Mutations in a minibinder against RlpA

The target is RlpA from Alphaproteobacteria, an endolytic transglycosylase that cuts cell wall peptidoglycan. The binding site is made mostly of loops and strands, with a mix of aromatic, acidic and basic side chains.

Target sequence: MGRVLALRGWAVLLMLTVAGCTTCEVATLPPPPPAPEPEAPPPPRQKPKPKGSFRLGEPYSVAGTLYTPAFAWDYDHDGIASWYGRPFHGRLTANGEIYDENDLTAAHPTLPLPSVVRVTNLENGRTLKLRVNDRGPFVDGRIIDVSRKAARLLKFHDKGVTRVRVEVMEKESRQAARAVGWRG

Starting binder, 65 residues: MDDDFFEDEESLRIAYRALIDASRDGSMKRFSRSQRRALRRFLKNPDNYSAESVRKLYRRLFEDR

This is the structural model for those sequences.
């Protein structure tokens, strides 16, 4: 076949890459389709979310259980974590921020708002810093609720709950509180 | 800080979360049939409830007897 030999000049240069008609068909799968060329366009530029304010709060009761908010710079406790999502998304938190399930945030019944905590999933050792900006959970045995994204990064989202260690990060918590008006 | 503002927002958030949390661990068994029905209606469409309606439902389930 003279064409095959004529293609050697060009084929030596390029034919190692040509989709050949020399095989009867692509015996393996066709090349995968290109990945979707554009990701979705970037979301519209968001207005700044409210940064909230400092909130310690008064003692309060839920379902017969008393909660007493207090400073606890040496807070270090184990317990059960869960996560919270859609019913809370887009609504104000207890200190006036917006709960966004894609942020690294958490709810705690008694820590000052905001606080910064280190949360360690005791079942797998994964650790994450979270901004505590909300109250709750109010479920016996639950020590903290984390955002949906935090639950995914800590690798317990599908399971729903996990054992955690929660440690207040004093320096970061003071910084976060001062950024929203705390004078201490 | 304006205490009314923070009490309103924090207390509303606490009430809202308490209603959602009541469905998460079976604690609805403490409620009457009528109370469970009211809570289930809320849980189906929480966005239909104003702040006042959330507080009313919370008091009905957790404070009124």
């Amino acid at each position: 076949m003279g064409r095959v030999l004529a293609l050697r000049g060009w084929a030596v240069l390029l034919m190692l890459t040509v989709a050949g008609c020399t095989t009867c068909e692509v015996a393996t799968l066709p090349p995968p389709p290109p990945a979707p060329e554009p990701e979705a366009p970037p979301p519209p530029r968001q207005k700044p979310k409210p940064k909230g304010s400092f909130r310690l709060g008064e003692p309060y009761s839920v379902a017969g259980t008393l909660y007493t908010p207090a400073f606890a710079w040496d807070y270090d406790h184990d317990g059960i974590a869960s996560w919270y999502g859609r019913p809370f998304h887009g609504r104000l938190t207890a200190n006036g921020e917006i709960y966004d399930e894609n942020d690294l945030t958490a709810a705690h019944p008694t820590l000052p708002l905001p606080s910064v905590v280190r949360v360690t999933n005791l079942e797998n050792g994964r650790t994450l810093k979270l901004r505590v900006n909300d109250r709750g959970p109010f479920v016996d045995g639950r020590i903290i609720d984390v955002s949906r994204k935090a639950a995914r990064l800590l690798k317990f989202h599908d399971k729903g709950v996990t054992r955690v260690r929660v440690e207040v990060m004093e320096k970061e918590s003071r910084q976060a509180a001062r950024a929203v008006g705390w004078r201490g | 800080m304006d205490d009314d503002f923070f009490e309103d927002e924090e207390s509303l958030r606490i009430a809202y979360r308490a209603l959602i949390d009541a469905s998460r661990d079976g604690s609805m068994k403490r409620f009457s049939r009528s109370q469970r029905r009211a809570l289930r209606r809320f849980l189906k469409n929480p966005d239909n409830y104003s702040a006042e309606s959330v507080r009313k439902l919370y008091r009905r389930l957790f404070e009124d007897r």

The binder's first helix lies across the site, and its third helix reaches target residues Ser61 to Ala63. All structures and binding changes here come from computation, not experiment. Each mutant is made from the running best, which is initially the starting design.

Mutant 1. Glu9Phe, Ala18Leu and Arg24Lys, all in the first helix, send computed binding sharply down. Beforehand, Glu9 rests against target Leu92, Ala18 grazes target Val62 and Phe138, and Arg24 has a hydrogen bond to target Ser82 and a salt bridge to target Asp145. The mutant cannot be placed reliably on the target, so contacts cannot explain the loss. The starting design stays.

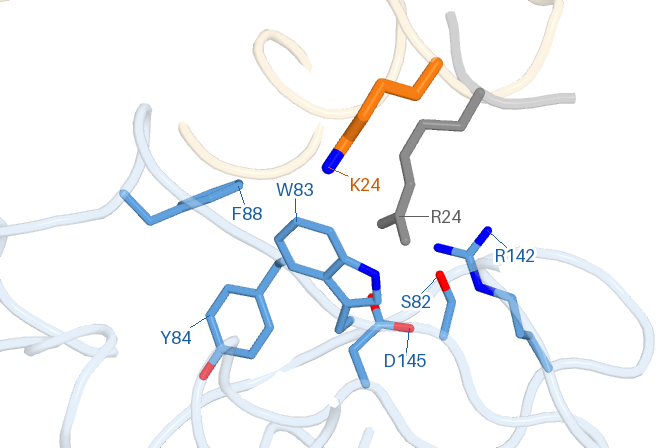
Arg24Lys near target Ser82, Arg142 and Asp145, with the old side chain in gray, the new one in orange and target residues in blue. These views use one predicted model apiece and draw its polar contacts as dashes; some don't hold up in repeat predictions, and the text doesn't count them.

Mutant 2. With Phe6Leu and Tyr16Phe in the first helix and Lys56Glu in the third, the design is expected to be a weaker binder. Phe16 still lies against target Pro87, Phe88 and Arg91, but without the hydroxyl it loses hydrogen bonds to Arg91 and the Pro87 backbone. Leu6 only brushes target Arg55, whereas Phe6 covers both it and target Ser53. Position 56 is off the interface. The missing hydrogen bonds are a plausible cause, and the set is dropped.

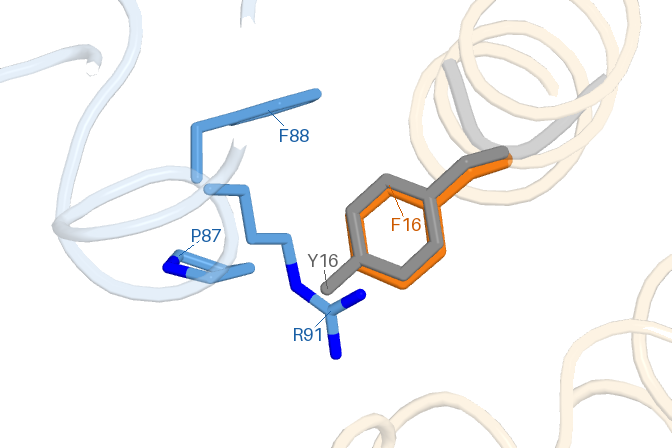
Tyr16Phe beside target Pro87, Phe88 and Arg91.

Mutant 3. Glu9Gln and Arg17His in the first helix, with Ser27His in the following loop, take computed binding up. Gln9 keeps the contact with target Leu92, and its amide, which can donate as well as accept hydrogen bonds, engages the backbone of target Leu92 and Thr93. His17 trades salt bridges to target Asp134 and Asp145 for a hydrogen bond to Asp145, staying among target Tyr84, Phe88 and Phe138. His27 makes no lasting contact. Credit cannot be divided here, and all three enter the running best.

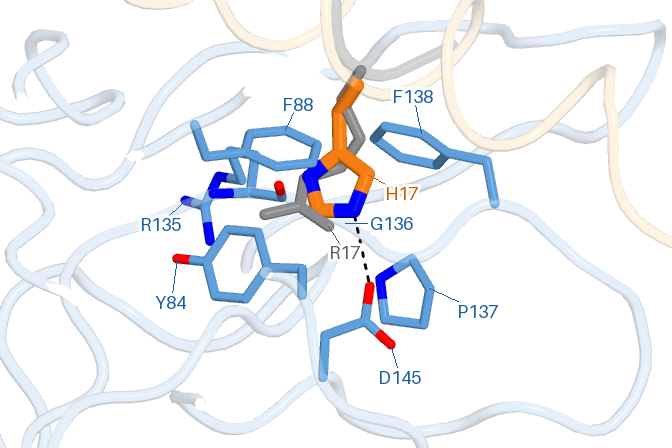
Arg17His among target Tyr84, Phe88, Arg135, Phe138 and Asp145.

Mutant 4. Tyr16Arg alone is expected to give a much weaker binder. Arg16 loses both tyrosine hydrogen bonds and the contact with target Pro87, and puts a positive charge beside target Arg91. Binder Gln9 also loses its bonds to the target backbone. Repulsion and a poorer fit probably combine, and Tyr16 stays.

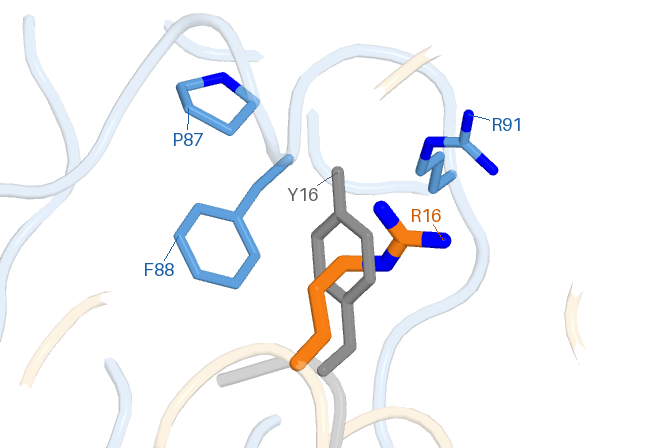
Tyr16Arg with target Pro87, Phe88 and Arg91.

Mutant 5. After Arg13Lys, Ile20Val and Arg24Phe in the first helix, computed binding goes far down. Lys13 preserves the salt bridge to target Asp134, but not arginine's hydrogen bond to the target Leu92 backbone or most of its packing. The shorter Val20 no longer reaches target Pro87, and Phe24 cannot pair with target Asp145. Any of these losses may contribute, and none of the mutations is kept.

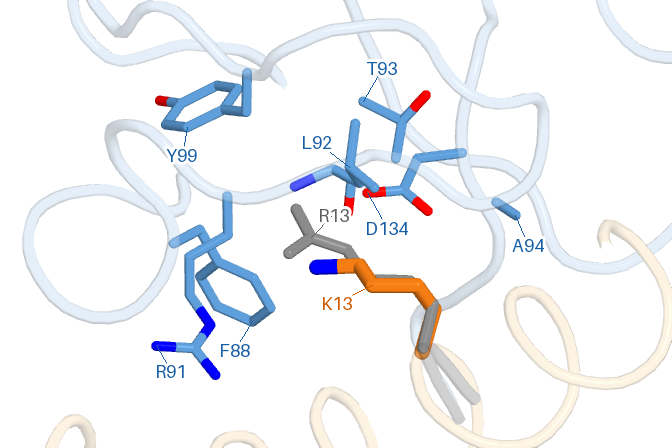
Arg13Lys near target Phe88, Leu92, Ala94 and Asp134.

Mutant 6. Combining Arg13Ser, Tyr16Arg and the loop mutation Arg30Ser brings computed binding down. Ser13 gives up the salt bridge to target Asp134 but hydrogen-bonds to the backbone of target Leu92 and Ala94. Arg16 again sits by target Arg91, and Ser30 loses a faint contact with target Ala63. The drop is smaller than with Tyr16Arg alone, perhaps because of new contacts such as a bond from binder Arg24 to the target Trp83 backbone. The running best is unchanged.

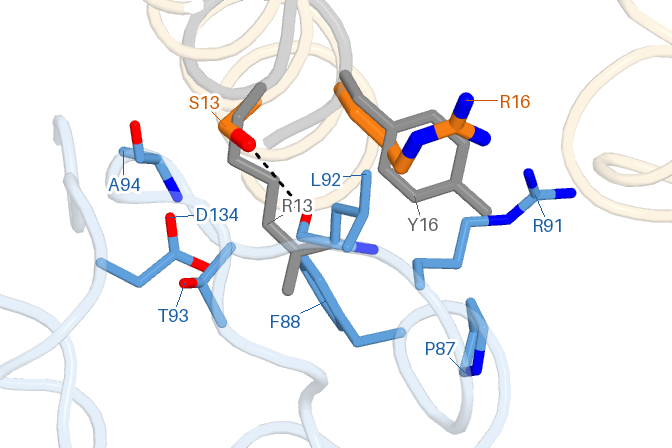
Arg13Ser and Tyr16Arg with target Phe88, Arg91, Leu92, Ala94 and Asp134.

Mutant 7. The Gln9Ile mutant is expected to be a far weaker binder. Isoleucine touches target Leu92 and Ala94, but its hydrocarbon side chain cannot hydrogen-bond to the backbone of target Leu92 and Thr93. Binder His17 also loses contact with target Tyr84. This single mutation suggests that polar bonding matters more here than added hydrophobic surface, and Gln9 is retained.

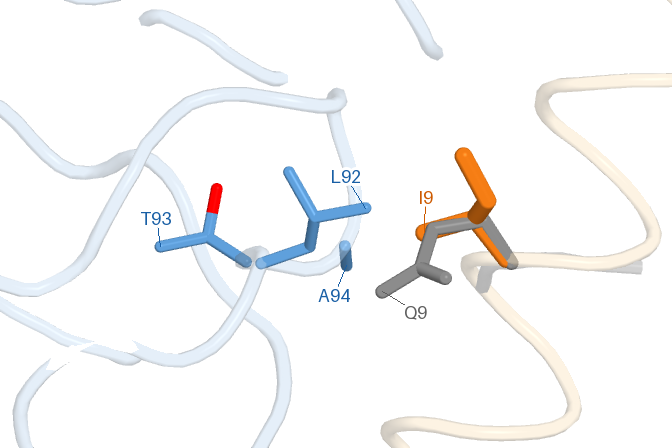
Gln9Ile beside target Leu92, Thr93 and Ala94.

Mutant 8. Glu7Asp, Arg13Ser and His17Arg, all in the first helix, leave computed binding about level. Asp7 turns a marginal contact with target Arg55 into a salt bridge. Ser13 loses the salt bridge to target Asp134, while Arg17 pairs with both that residue and target Asp145. The gains may offset the losses, with Arg17 supplying the missing charge. The set is not carried forward.

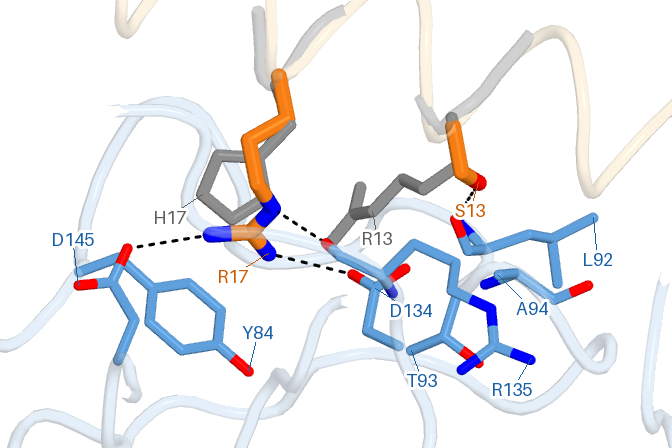
His17Arg and Arg13Ser among target Tyr84, Leu92, Ala94, Asp134 and Asp145.

Mutant 9. With Met1Gln at the N terminus and Glu10Arg and Arg13Trp in the first helix, computed binding goes down steeply. Reversing the charge at position 10 removes salt bridges to target Arg55 and Arg135, and Trp13 loses the one to target Asp134. The binder docks differently, with Arg10 against target Tyr60 and Trp13 by target Pro137 to Val139. Position 1 has no stable contact either way. Broken charge pairing is a likely cause, and the mutant is discarded.

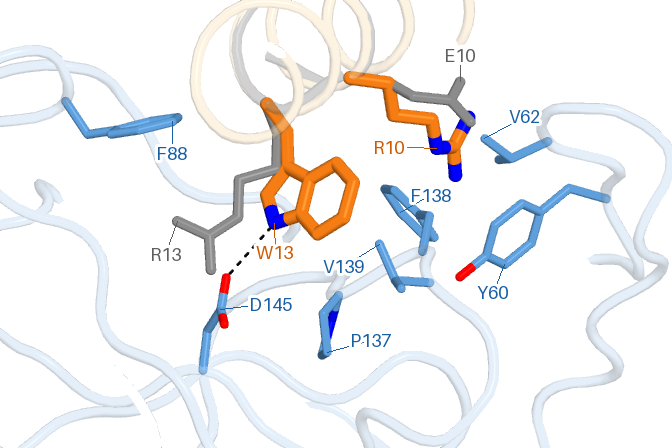
Arg13Trp and Glu10Arg near target Tyr60, Phe88, Phe138 and Asp145, with the old binder laid onto the new pose.

Mutant 10. Tyr16Ile, Arg24Tyr and Arg30Val together are expected to make a much weaker binder. Of the tyrosine's contacts, Ile16 retains only target Phe88. Tyr24 gives up the salt bridge to target Asp145 and leans on target Trp10, outside the site, while Val30 makes no lasting contact. The lost polar interactions at 16 and 24 probably matter most. The running best stands.

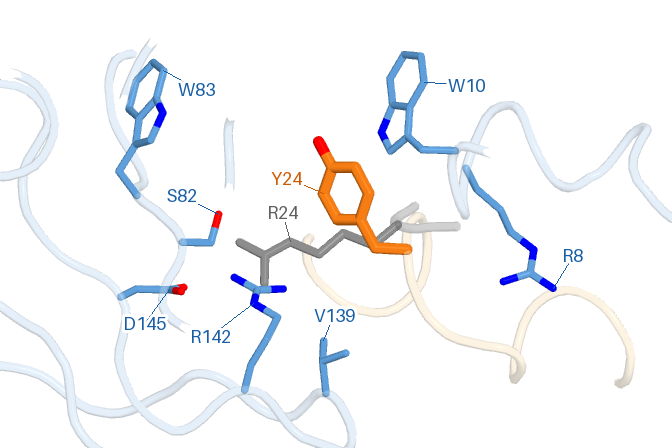
Arg24Tyr with target Trp10, Ser82, Arg142 and Asp145.

Mutant 11. Arg30Met makes little difference to computed binding. The loop arginine only skims target Ala63, and methionine has no regular partner, so there seems to be little to lose. Arg30 stays.

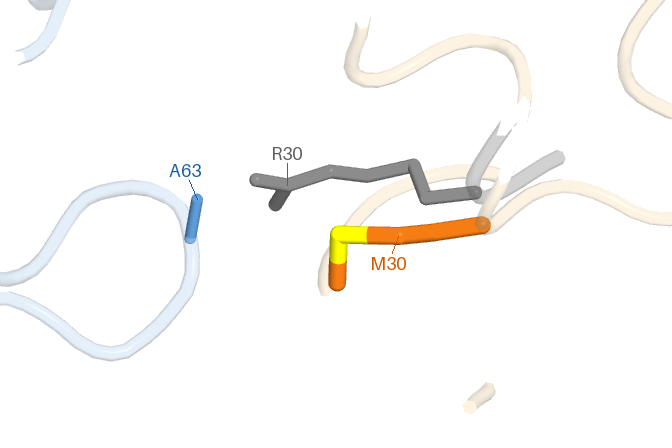
Arg30Met near target Ala63.

Mutant 12. Tyr58Trp, in the third helix, takes computed binding down. The tyrosine's hydrogen bond to the target Ser61 backbone gives way to packing against target Val62. The larger ring apparently does not make up for that bond, and Tyr58 is kept.

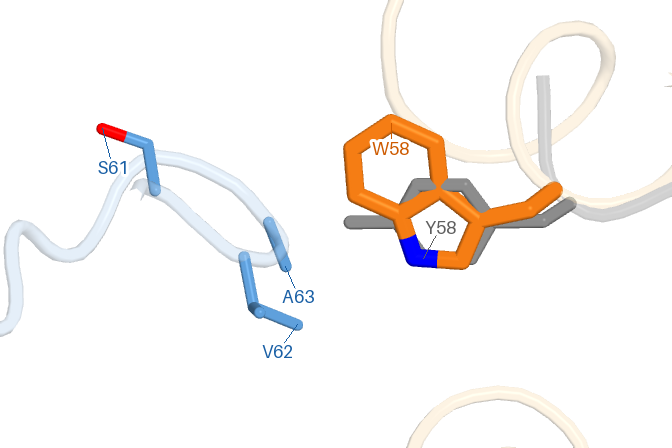
Tyr58Trp beside target Ser61, Val62 and Ala63.

Mutant 13. With Phe6Asp, early in the first helix, the design is expected to bind about as well as the running best. The ring's contacts with target Ser53, Asn95 and Gly96 are replaced by a hydrogen bond to Ser53. This position seems to accept either kind of interaction, and the mutation is not adopted.

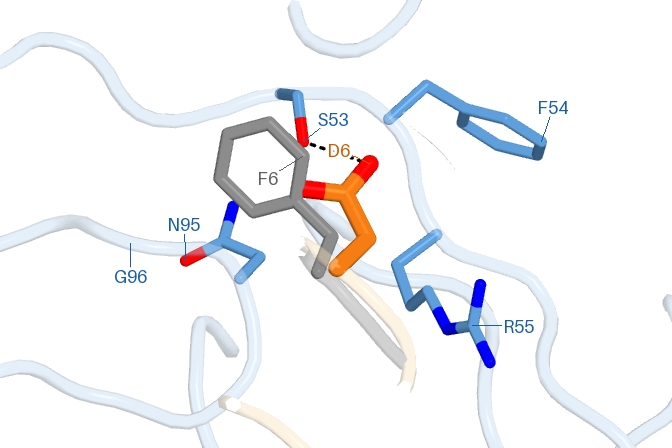
Phe6Asp near target Ser53, Arg55, Asn95 and Gly96.

Mutant 14. Asp21Thr, in the first helix, is expected to produce a stronger binder. Asp21 hydrogen-bonds to the target Phe138 backbone but holds a negative charge close to target Asp145. Neutral Thr21 gives up that bond and settles against target Phe88. Nearby, binder Ala18 gains contact with target Phe138, and binder Arg24 bonds to the target Trp83 backbone. Relief of charge repulsion is a reasonable explanation. Thr21 joins the running best.

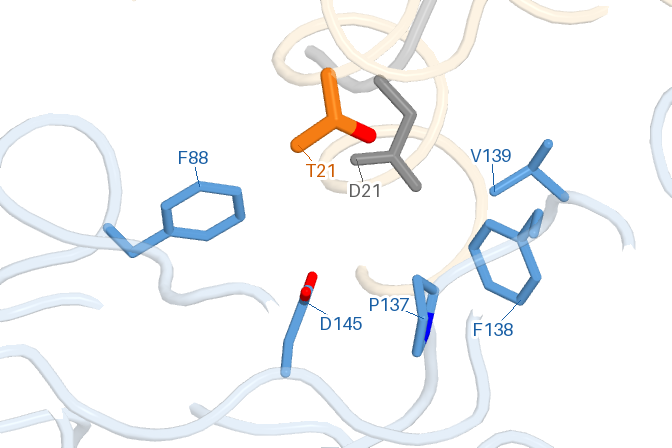
Asp21Thr among target Phe88, Phe138, Val139 and Asp145.

Mutant 15. Under Arg30Ser alone, computed binding holds roughly steady. Arg30 now rests on target Ala63, and serine loses that contact, again suggesting that this loop position contributes little. The mutation is left out.

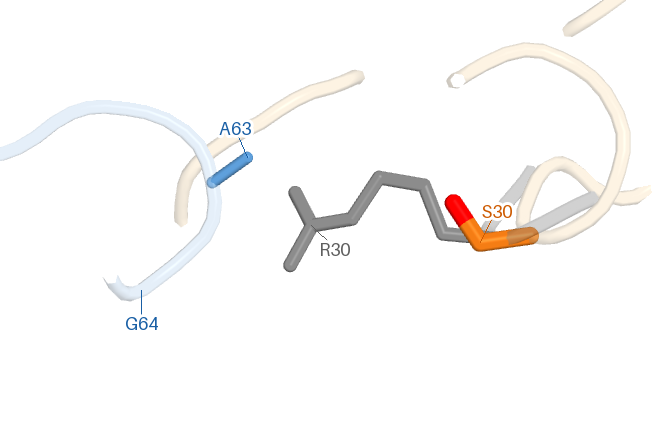
Arg30Ser near target Ala63 and Gly64.

Mutant 16. Asp3Glu, Phe5Gln and Tyr16Arg, all in the first helix, drive computed binding far down. Positions 3 and 5 have little or no contact before or after. Arg16 once more swaps the tyrosine's hydrogen bonds for a like charge beside target Arg91, and binder Gln9 and Glu10 lose some contacts. Given mutant 4, Tyr16Arg is the likeliest cause. None is kept.

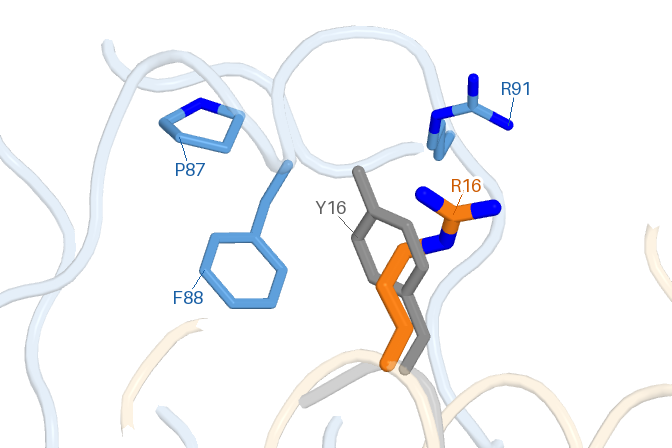
Tyr16Arg next to target Pro87, Phe88 and Arg91.

Mutant 17. The design carrying Arg13Leu, Ile20Val and the third-helix mutation Phe62Val is expected to be a much weaker binder. In the running best, Arg13 pairs with target Asp134, Ile20 meets target Pro87 and Phe88, and Phe62 covers target Val62 and Ala63. The mutations remove a charge and shrink two hydrophobic side chains, but no dependable bound structure emerges to show which matters. The mutant is set aside.

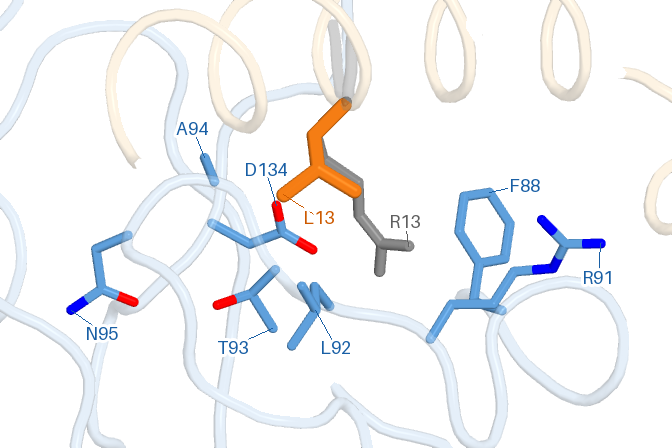
Arg13Leu near target Phe88, Leu92, Ala94 and Asp134, with the mutant laid onto the earlier design's pose.

Mutant 18. Ile20Met leaves computed binding essentially unchanged. Methionine lies against target Pro87 and Phe88 just as isoleucine does, so either hydrophobic side chain appears to suit this patch. Ile20 remains.

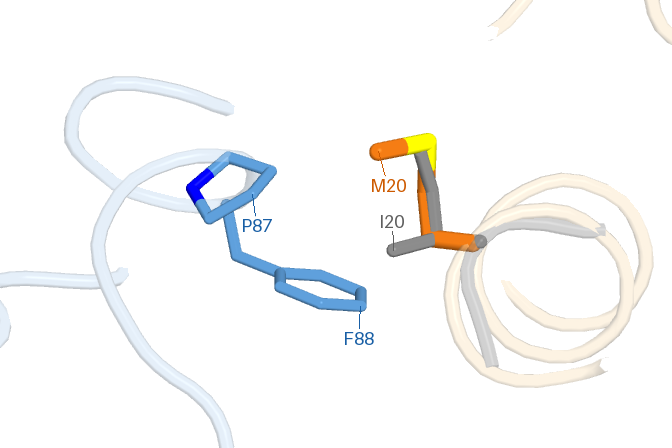
Ile20Met against target Pro87 and Phe88.

The best design overall is mutant 14, which carries Glu9Gln, Arg17His, Asp21Thr and Ser27His. It is expected to be a much stronger binder than the starting design, and its interface is predicted with confidence.

Final sequence: MDDDFFEDQESLRIAYHALITASRDGHMKRFSRSQRRALRRFLKNPDNYSAESVRKLYRRLFEDR

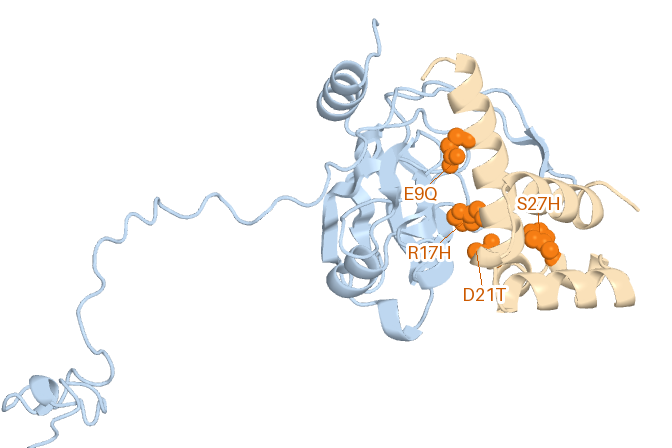
The final complex, with the target in pale blue, the binder in pale orange and side chains that differ from the start as orange spheres.

The predictions favor a binder whose first helix carries the interface. Single mutations give the clearest support to Gln9, which bonds to the target backbone; Tyr16, which combines ring packing with hydrogen bonds at target Pro87 and Arg91; and a small, neutral Thr21 near target Asp145. In the third helix, they favor Tyr58 and its backbone hydrogen bond over tryptophan.

Evidence from combined mutations is less direct. It favors an acidic Glu10 between target Arg55 and Arg135, an arginine at 13 or 17 to pair with target Asp134, histidine or arginine at 17 among the target's aromatic rings, and Arg24 facing target Asp145. Binder position 20 accepts isoleucine or methionine, and positions 6 and 30 allow some variety. The predictions argue against a positive charge at 16, a negative charge at 21, and hydrophobic replacements for the polar side chains at 9, 13 and 24.